# Mutating a minibinder against a cytochrome oxidase copper A domain

Our target is a cytochrome oxidase subunit II copper A binding domain-containing protein from an Acidobacteriota bacterium.

Target sequence: MLRKTLSILAALLSTFFVNACNSKHSAQKTTFLPVTMRRFAIEPDVIRVKQGEDVVLVVSTKDVQHGFQIEDMGINEPIQPGKPASIHLDTSKNGEFSMACSIICGPGHNGMTGKIVVE

Starting minibinder: MMRLTFYDDGSMALNGKPLSAEEAARMLRKMGFDVTEDEVRNHPFTPEEAEQMMAQYMRRLAAAA

Backbone model:
Amino acid sequence: MLRKTLSILAALLSTFFVNACNSKHSAQKTTFLPVTMRRFAIEPDVIRVKQGEDVVLVVSTKDVQHGFQIEDMGINEPIQPGKPASIHLDTSKNGEFSMACSIICGPGHNGMTGKIVVE
Amino acid sequence: MMRLTFYDDGSMALNGKPLSAEEAARMLRKMGFDVTEDEVRNHPFTPEEAEQMMAQYMRRLAAAA
Repeated sequence: MLRKTLSILAALLSTFFVNACNSKHSAQKTTFLPVTMRRFAIEPDVIRVKQGEDVVLVVSTKDVQHGFQIEDMGINEPIQPGKPASIHLDTSKNGEFSMACSIICGPGHNGMTGKIVVE
Repeated sequence: MMRLTFYDDGSMALNGKPLSAEEAARMLRKMGFDVTEDEVRNHPFTPEEAEQMMAQYMRRLAAAA
């Protein structure tokens, strides 16, 4: 008698827990960040993102061709006027990752730098 | 700087602030897209559509400069 009632009660509790677990999945999201290159800057020059966040940089130039490089992520993309590039970041590892211009664009070229902070 | 987030349920956030369908439609119209509140509410943007929209927005900004 007592064992049958305990089994019925456990089955009902298990059903409730299964339903609650199904409602816990988070909505997936993608965050888009505009990035503008110009002579002689990358704007913004500091980009902060969360580890595991799905982030896409949308990189454009206001003037001439530039190169957008994040060496430690294996990214090196030419940025042509009128042709923005979508750069999907690898946010799986915490850290600071340098970004820089990789195509000579004039006397301030070497100062076109920034960083991505994954935290 | 703009941080525009698209969720898989069709909702959006700007700089971490959730947007109503009306707010999202106004923002997209300011970015140059011909959309209504009902279109935003009834057509969840896929990540691919959002990427294409953001690329077009950046093209428009560069052309205006």

Every structure and every change in binding here comes from prediction, not experiment.

## A55R

We begin in the binder's third helix, where Ala55 only grazes the target's Val58 and Pro84. With arginine there, the mutant ranks better and becomes the baseline. Arg55 lies against Pro84 and hydrogen-bonds to the target's Ser86. The gain probably comes from reach: a long side chain with a polar tip spans a gap that a methyl group cannot.

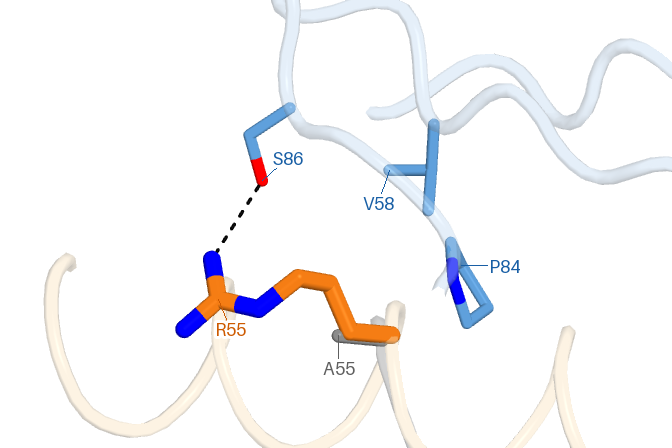
A55R beside the target's Val58, Pro84 and Ser86, with the old side chain gray, the new one orange and target residues blue. Only one of the repeated predictions is pictured each time, with dashes for its possible hydrogen bonds; the text counts only contacts that most of the models share.

## D9Y and E51L

The binder's Asp9 sits in a loop with no lasting target contact. Glu51, in the third helix, rests on the target's Phe32 and Ser86 and hydrogen-bonds to Ser86 and His88. This mutant ranks far worse, so we keep the baseline. Tyr9 merely brushes the target's Lys24. Leu51 preserves the packing but cannot make those hydrogen bonds, and Arg55 trades its bond to Ser86 for one to the Pro84 backbone. Disturbing this polar cluster may be costly, though either mutation could be responsible.

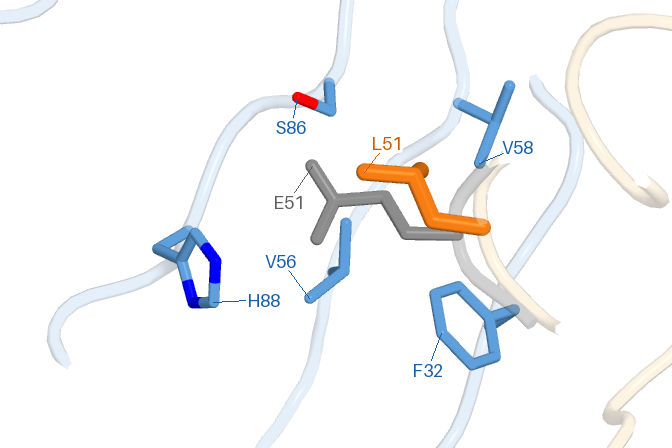
E51L with the target's Phe32, Val56, Val58, Ser86 and His88.

## F6H and D8R

Phe6, on the binder's first strand, pairs backbones with the target's Thr30 and leans on Phe32. Asp8, in the following loop, does the same kind of pairing with the target's Gln28 and packs against it. By the score, nothing much changes, and the baseline stays. His6 gives up the Phe32 contact, but both backbone pairings survive. Those bonds need no particular side chain, which may explain the tolerance.

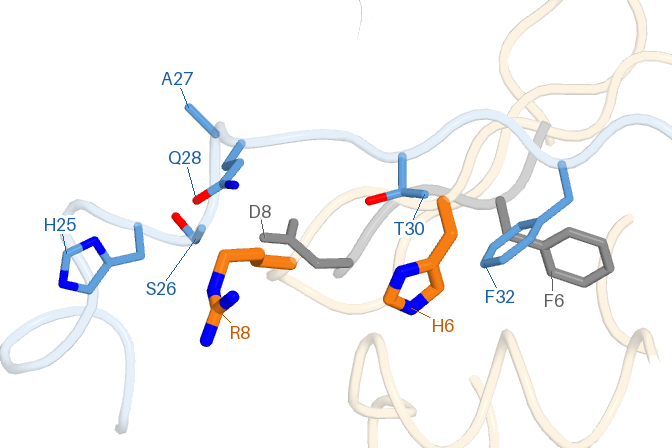
D8R and F6H with the target's His25, Ser26, Ala27, Gln28, Thr30 and Phe32.

## T5R and M54Q

On the same binder strand, Thr5 touches the target's Lys29 and hydrogen-bonds to Thr31. Met54, in the third helix, covers the target's Phe32 and Val58. The result is far inferior by the score, and we discard it. The prediction cannot place this mutant reliably, so we have no new contacts to read. Arginine beside a lysine could be unfavorable, as could a polar amide on a hydrophobic patch.

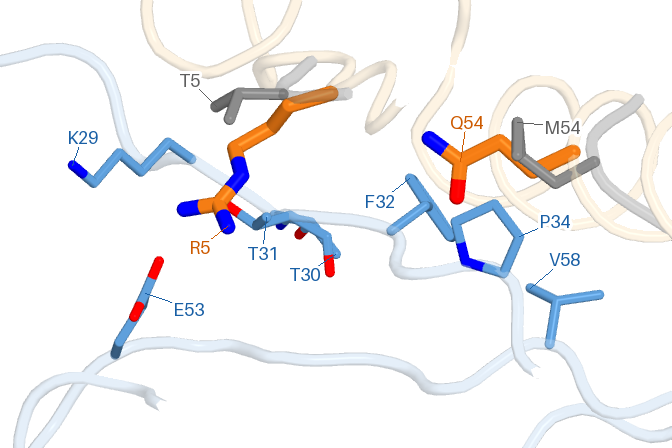
T5R and M54Q, laid onto the earlier design's pose, with the target's Lys29, Thr30, Thr31, Phe32, Pro34, Glu53 and Val58.

## P18L and A50G

The binder's Pro18 is a loop residue without a stable target partner, while Ala50, in the third helix, sits against the target's Phe32. The pair ranks better, and both mutations enter the baseline. Leu18 finds no partner either, and Gly50 hardly reaches Phe32. The binder's Met54 adds a contact with the target's Pro34, while Glu51 loses its bond to His88. Perhaps removing a methyl group lets the helix settle differently, but we cannot separate that from the loop mutation.

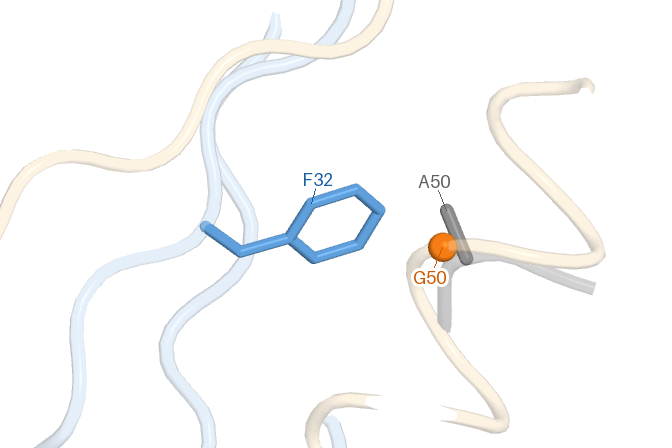
A50G next to the target's Phe32.

## M58N and R59I

Farther along the helix, the binder's Met58 nestles among the target's Pro34, Val58, Ser60 and Pro84. Its neighbor Arg59 contacts Gly82 and Pro84 and hydrogen-bonds to the Gly82 backbone. Replacing both ranks far worse, leaving the baseline in place. Asn58 forms hydrogen bonds to the target's Ser60 and the backbones of Val35 and Val58, but lets go of both prolines. Ile59 retains only Pro84. The new hydrogen bonds apparently do not make up for what the two long side chains provided.

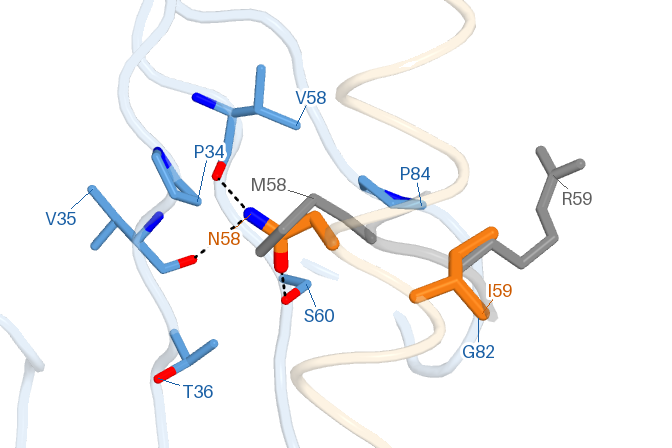
M58N and R59I with the target's Pro34, Val35, Thr36, Val58, Ser60, Gly82 and Pro84.

## M58K

Now the binder's Met58 alone is changed, in its pocket between the target's Pro34, Val58, Ser60 and Pro84. Lysine is far inferior by the score and is dropped. No dependable binding arrangement emerges. Because this is a single mutation, we can pin the loss on position 58. Lysine is long and flexible like methionine, so the likely trouble is its charge in a largely nonpolar pocket.

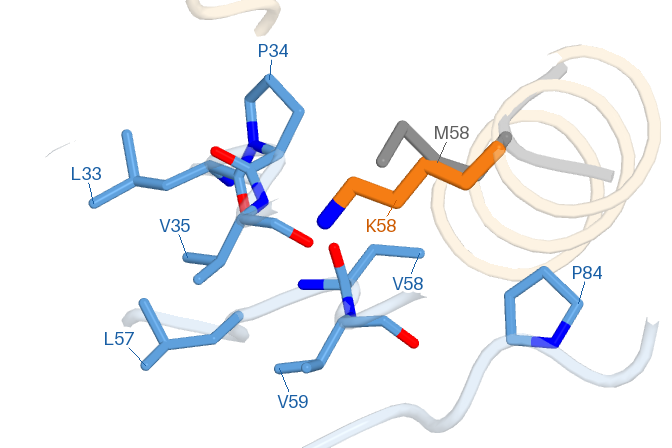
M58K, laid onto the earlier design's pose, with the target's Leu33, Pro34, Val35, Leu57, Val58, Val59 and Pro84.

## E39D and H43Y

Glu39 and His43 belong to the binder's second helix, and neither touches the target consistently. The mutant ranks about level with the baseline, which we retain. Asp39 and Tyr43 also stay out of the interface, presumably why they matter so little.

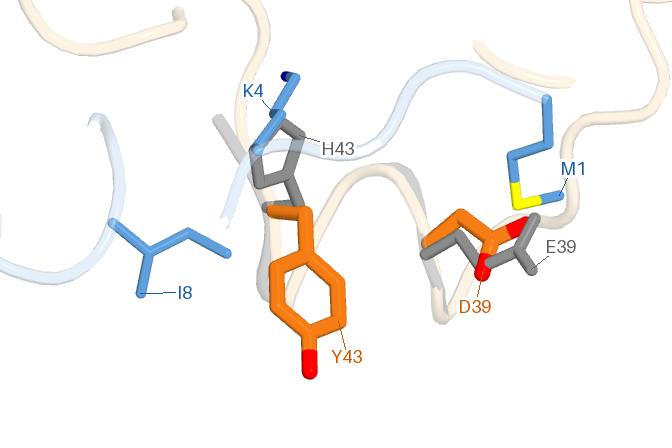
H43Y and E39D, with the old binder laid onto the new pose, and the target's Met1, Lys4 and Ile8.

## F6N and A62L

We return to the binder's Phe6, paired with the target's Thr30 and resting on Phe32. With it changes Ala62, near the end of the third helix, which skims the target's Thr61. This combination ranks far worse and is set aside. Asn6 keeps both contacts. Leu62 reaches the target's Ser60 and Lys62, while the binder's Met58 loses Ser60. Leucine may crowd the methionine, or asparagine may be a poor strand residue here, but the contacts do not settle it.

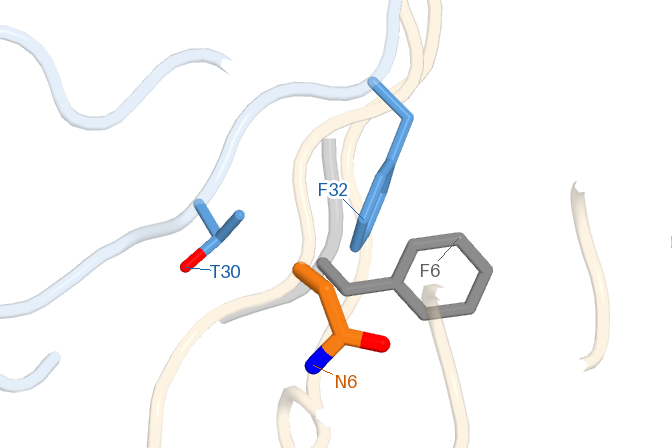
F6N with the target's Thr30 and Phe32.

## D8E and P44R

The binder's Asp8 lies against the target's Gln28, backbone bonded to backbone. Its Pro44, in a loop, has no regular contact with the target. This mutant is superior by the score, and we carry both mutations forward. Yet Glu8 makes the same contacts as aspartate, and Arg44 makes none that persist. The contacts leave the gain unexplained.

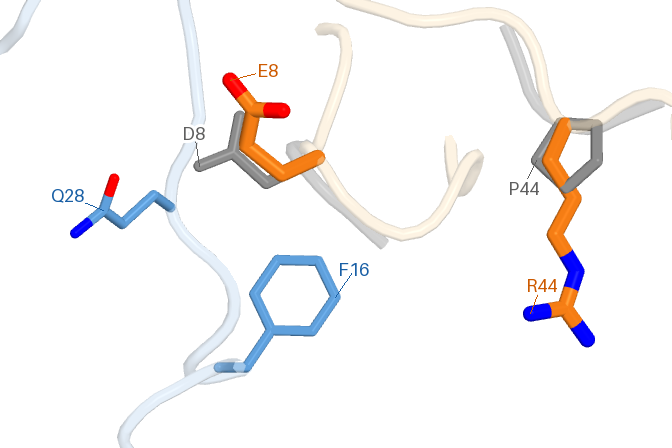
D8E and P44R, with the old binder laid onto the new pose, and the target's Phe16 and Gln28.

## R3Y and E51S

Just before the first strand, the binder's Arg3 lies across the target's Thr31 and Leu33, hydrogen-bonds to the Arg48 backbone and forms a salt bridge with Glu53. The binder's Glu51 touches Phe32 and Ser86, hydrogen-bonding to the latter. The mutant ranks worse, so the baseline stands. Tyr3 preserves the packing and the hydrogen bond, but has no charge for the salt bridge. Ser51 keeps only Phe32, and the binder's Arg55 slips off Pro84. The missing charge pair is a plausible cause, though not an isolated one.

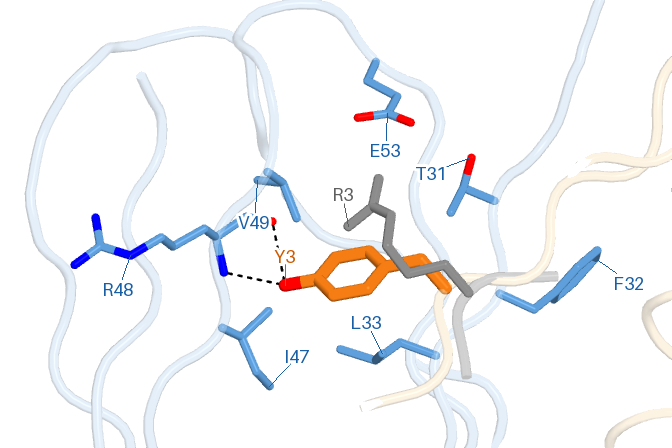
R3Y with the target's Thr31, Phe32, Leu33, Ile47, Arg48, Val49 and Glu53.

## A21P and E49D

Ala21 is in the binder's first helix and Glu49 in its third, both without sustained target contacts. The score is essentially unmoved, and we adopt neither mutation. Pro21 and Asp49 remain unengaged, so the interface probably feels little difference.

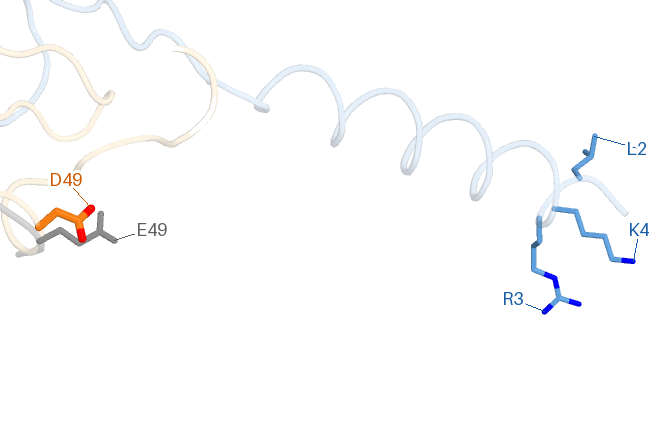
E49D with the target's Leu2, Arg3 and Lys4.

## R3M and F6I

Here we change the binder's Arg3, with its links to the target's Thr31, Leu33, Arg48 and Glu53, along with Phe6, which meets Thr30 and Phe32. The outcome is inferior by the score, and the baseline holds. Met3 still packs on Thr31 and Leu33 but loses both polar links, while Ile6 keeps the contacts of phenylalanine. The binder shifts, and its Met2 leaves the target's Pro34. Both replacements of Arg3 sacrifice the salt bridge, which suggests it helps anchor this end, although each came with a second mutation.

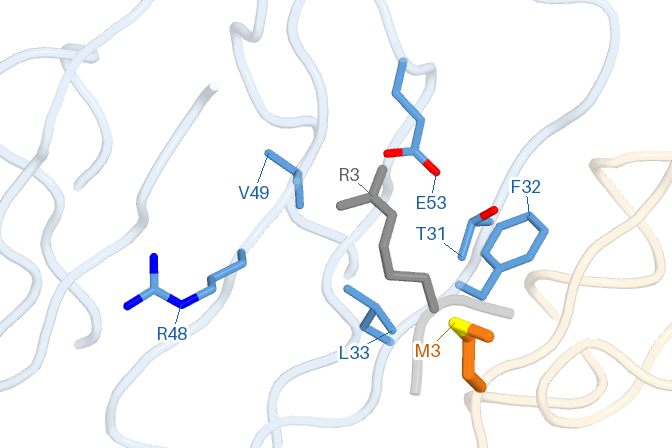
R3M with the target's Thr31, Phe32, Leu33, Arg48, Val49 and Glu53.

## E49I and E51A

In the third helix, the binder's Glu49 has no fixed partner, while Glu51 contacts the target's Phe32 and hydrogen-bonds to Ser86. This mutant ranks about the same and is not kept. Ile49 stays free, and Ala51 touches only Phe32. So the bond from Glu51 to Ser86 looks dispensable. The earlier losses with leucine and serine may owe more to their companion mutations, or to the disturbance of Arg55 seen in both.

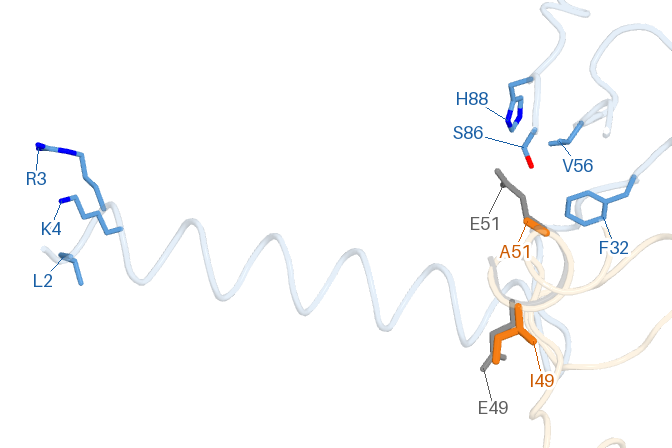
E51A and E49I with the target's Leu2, Arg3, Lys4, Phe32, Val56, Ser86 and His88.

## F6K and M58P

These mutations replace the binder's Phe6, beside the target's Thr30 and Phe32, and Met58, in the pocket lined by Pro34 and Val58. Together they rank far worse and are rejected. Lys6 keeps only the backbone pairing, and Pro58 has no persistent contact. The binder repositions: its Glu51 and Met54 leave Phe32, and its Met31 moves onto the target's Phe32, Pro34 and Val58. Proline probably both vacates the pocket and distorts the helix, though lysine may contribute.

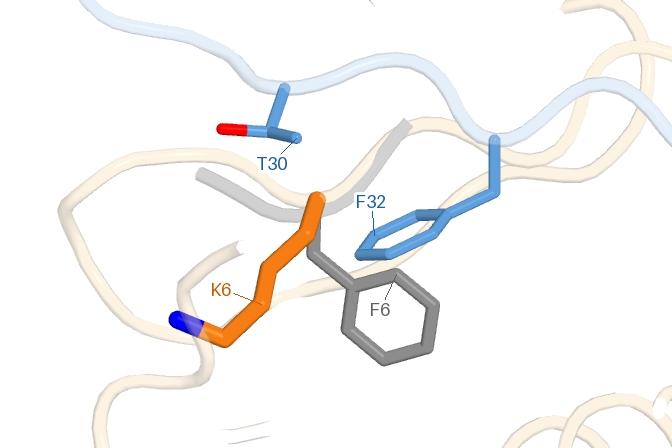
F6K with the target's Thr30 and Phe32.

## E8G and M58F

The binder's Glu8 pairs with and packs against the target's Gln28, and Met58 occupies its site among Pro34, Val58, Ser60 and Pro84. The mutant is far inferior by the score, so we stay with the baseline. Gly8 retains just the backbone bond. Phe58 keeps the nonpolar partners but misses Ser60, while the binder's Met54 loses Pro34 and Arg59 loses Gly82. A rigid ring may fit less well than flexible methionine, and glycine may also loosen the loop.

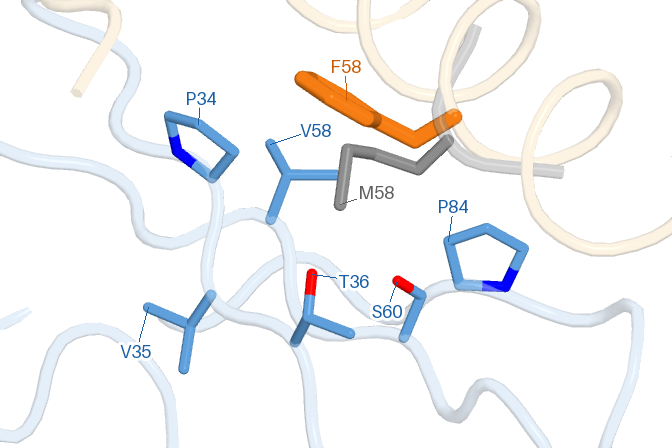
M58F with the target's Pro34, Val35, Thr36, Val58, Ser60 and Pro84.

## What the target wants from a binder

The best design carries D8E, P18L, P44R, A50G and A55R. It ranks far better than the start, and its interface is predicted with confidence.

Final sequence: MMRLTFYEDGSMALNGKLLSAEEAARMLRKMGFDVTEDEVRNHRFTPEEGEQMMRQYMRRLAAAA

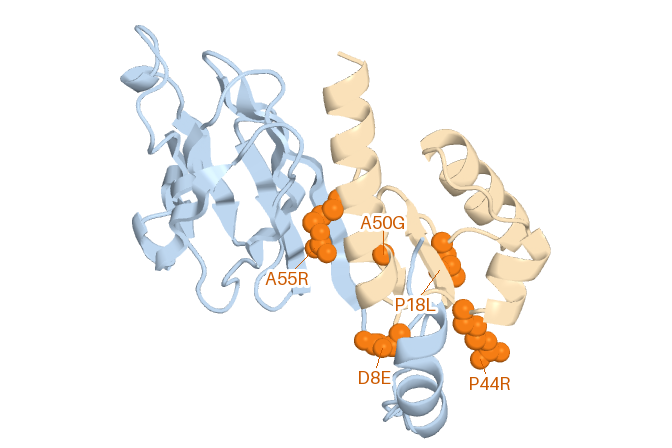
The whole final complex, with the target pale blue, the binder pale orange and side chains that differ from the start as orange spheres.

The predictions favor a strand and a helix working together. Binder residues 4, 6 and 8 pair through their backbones with the target's Phe32, Thr30 and Gln28, and Thr5 hydrogen-bonds to Thr31. At binder position 3, they favor arginine, whose positive charge can meet the target's Glu53.

On the helix, they favor flexible, nonpolar side chains: Met54 over the target's Phe32, Pro34 and Val58, and especially Met58 in the adjoining pocket. Beside these, Arg55 reaches the target's Pro84 and Ser86, the one gain traced to a single mutation, and Arg59 covers Gly82 and Pro84. Position 51 can be small, at least when paired with E49I.

The clearest thing to avoid is lysine at binder position 58, and mutants with asparagine, proline or phenylalanine there also rank far worse. Removing the charge at position 3, or changing Thr5 and Met54 together, is disfavored too. Extra hydrogen bonds alone do not ensure better predicted binding when packing is lost to make them.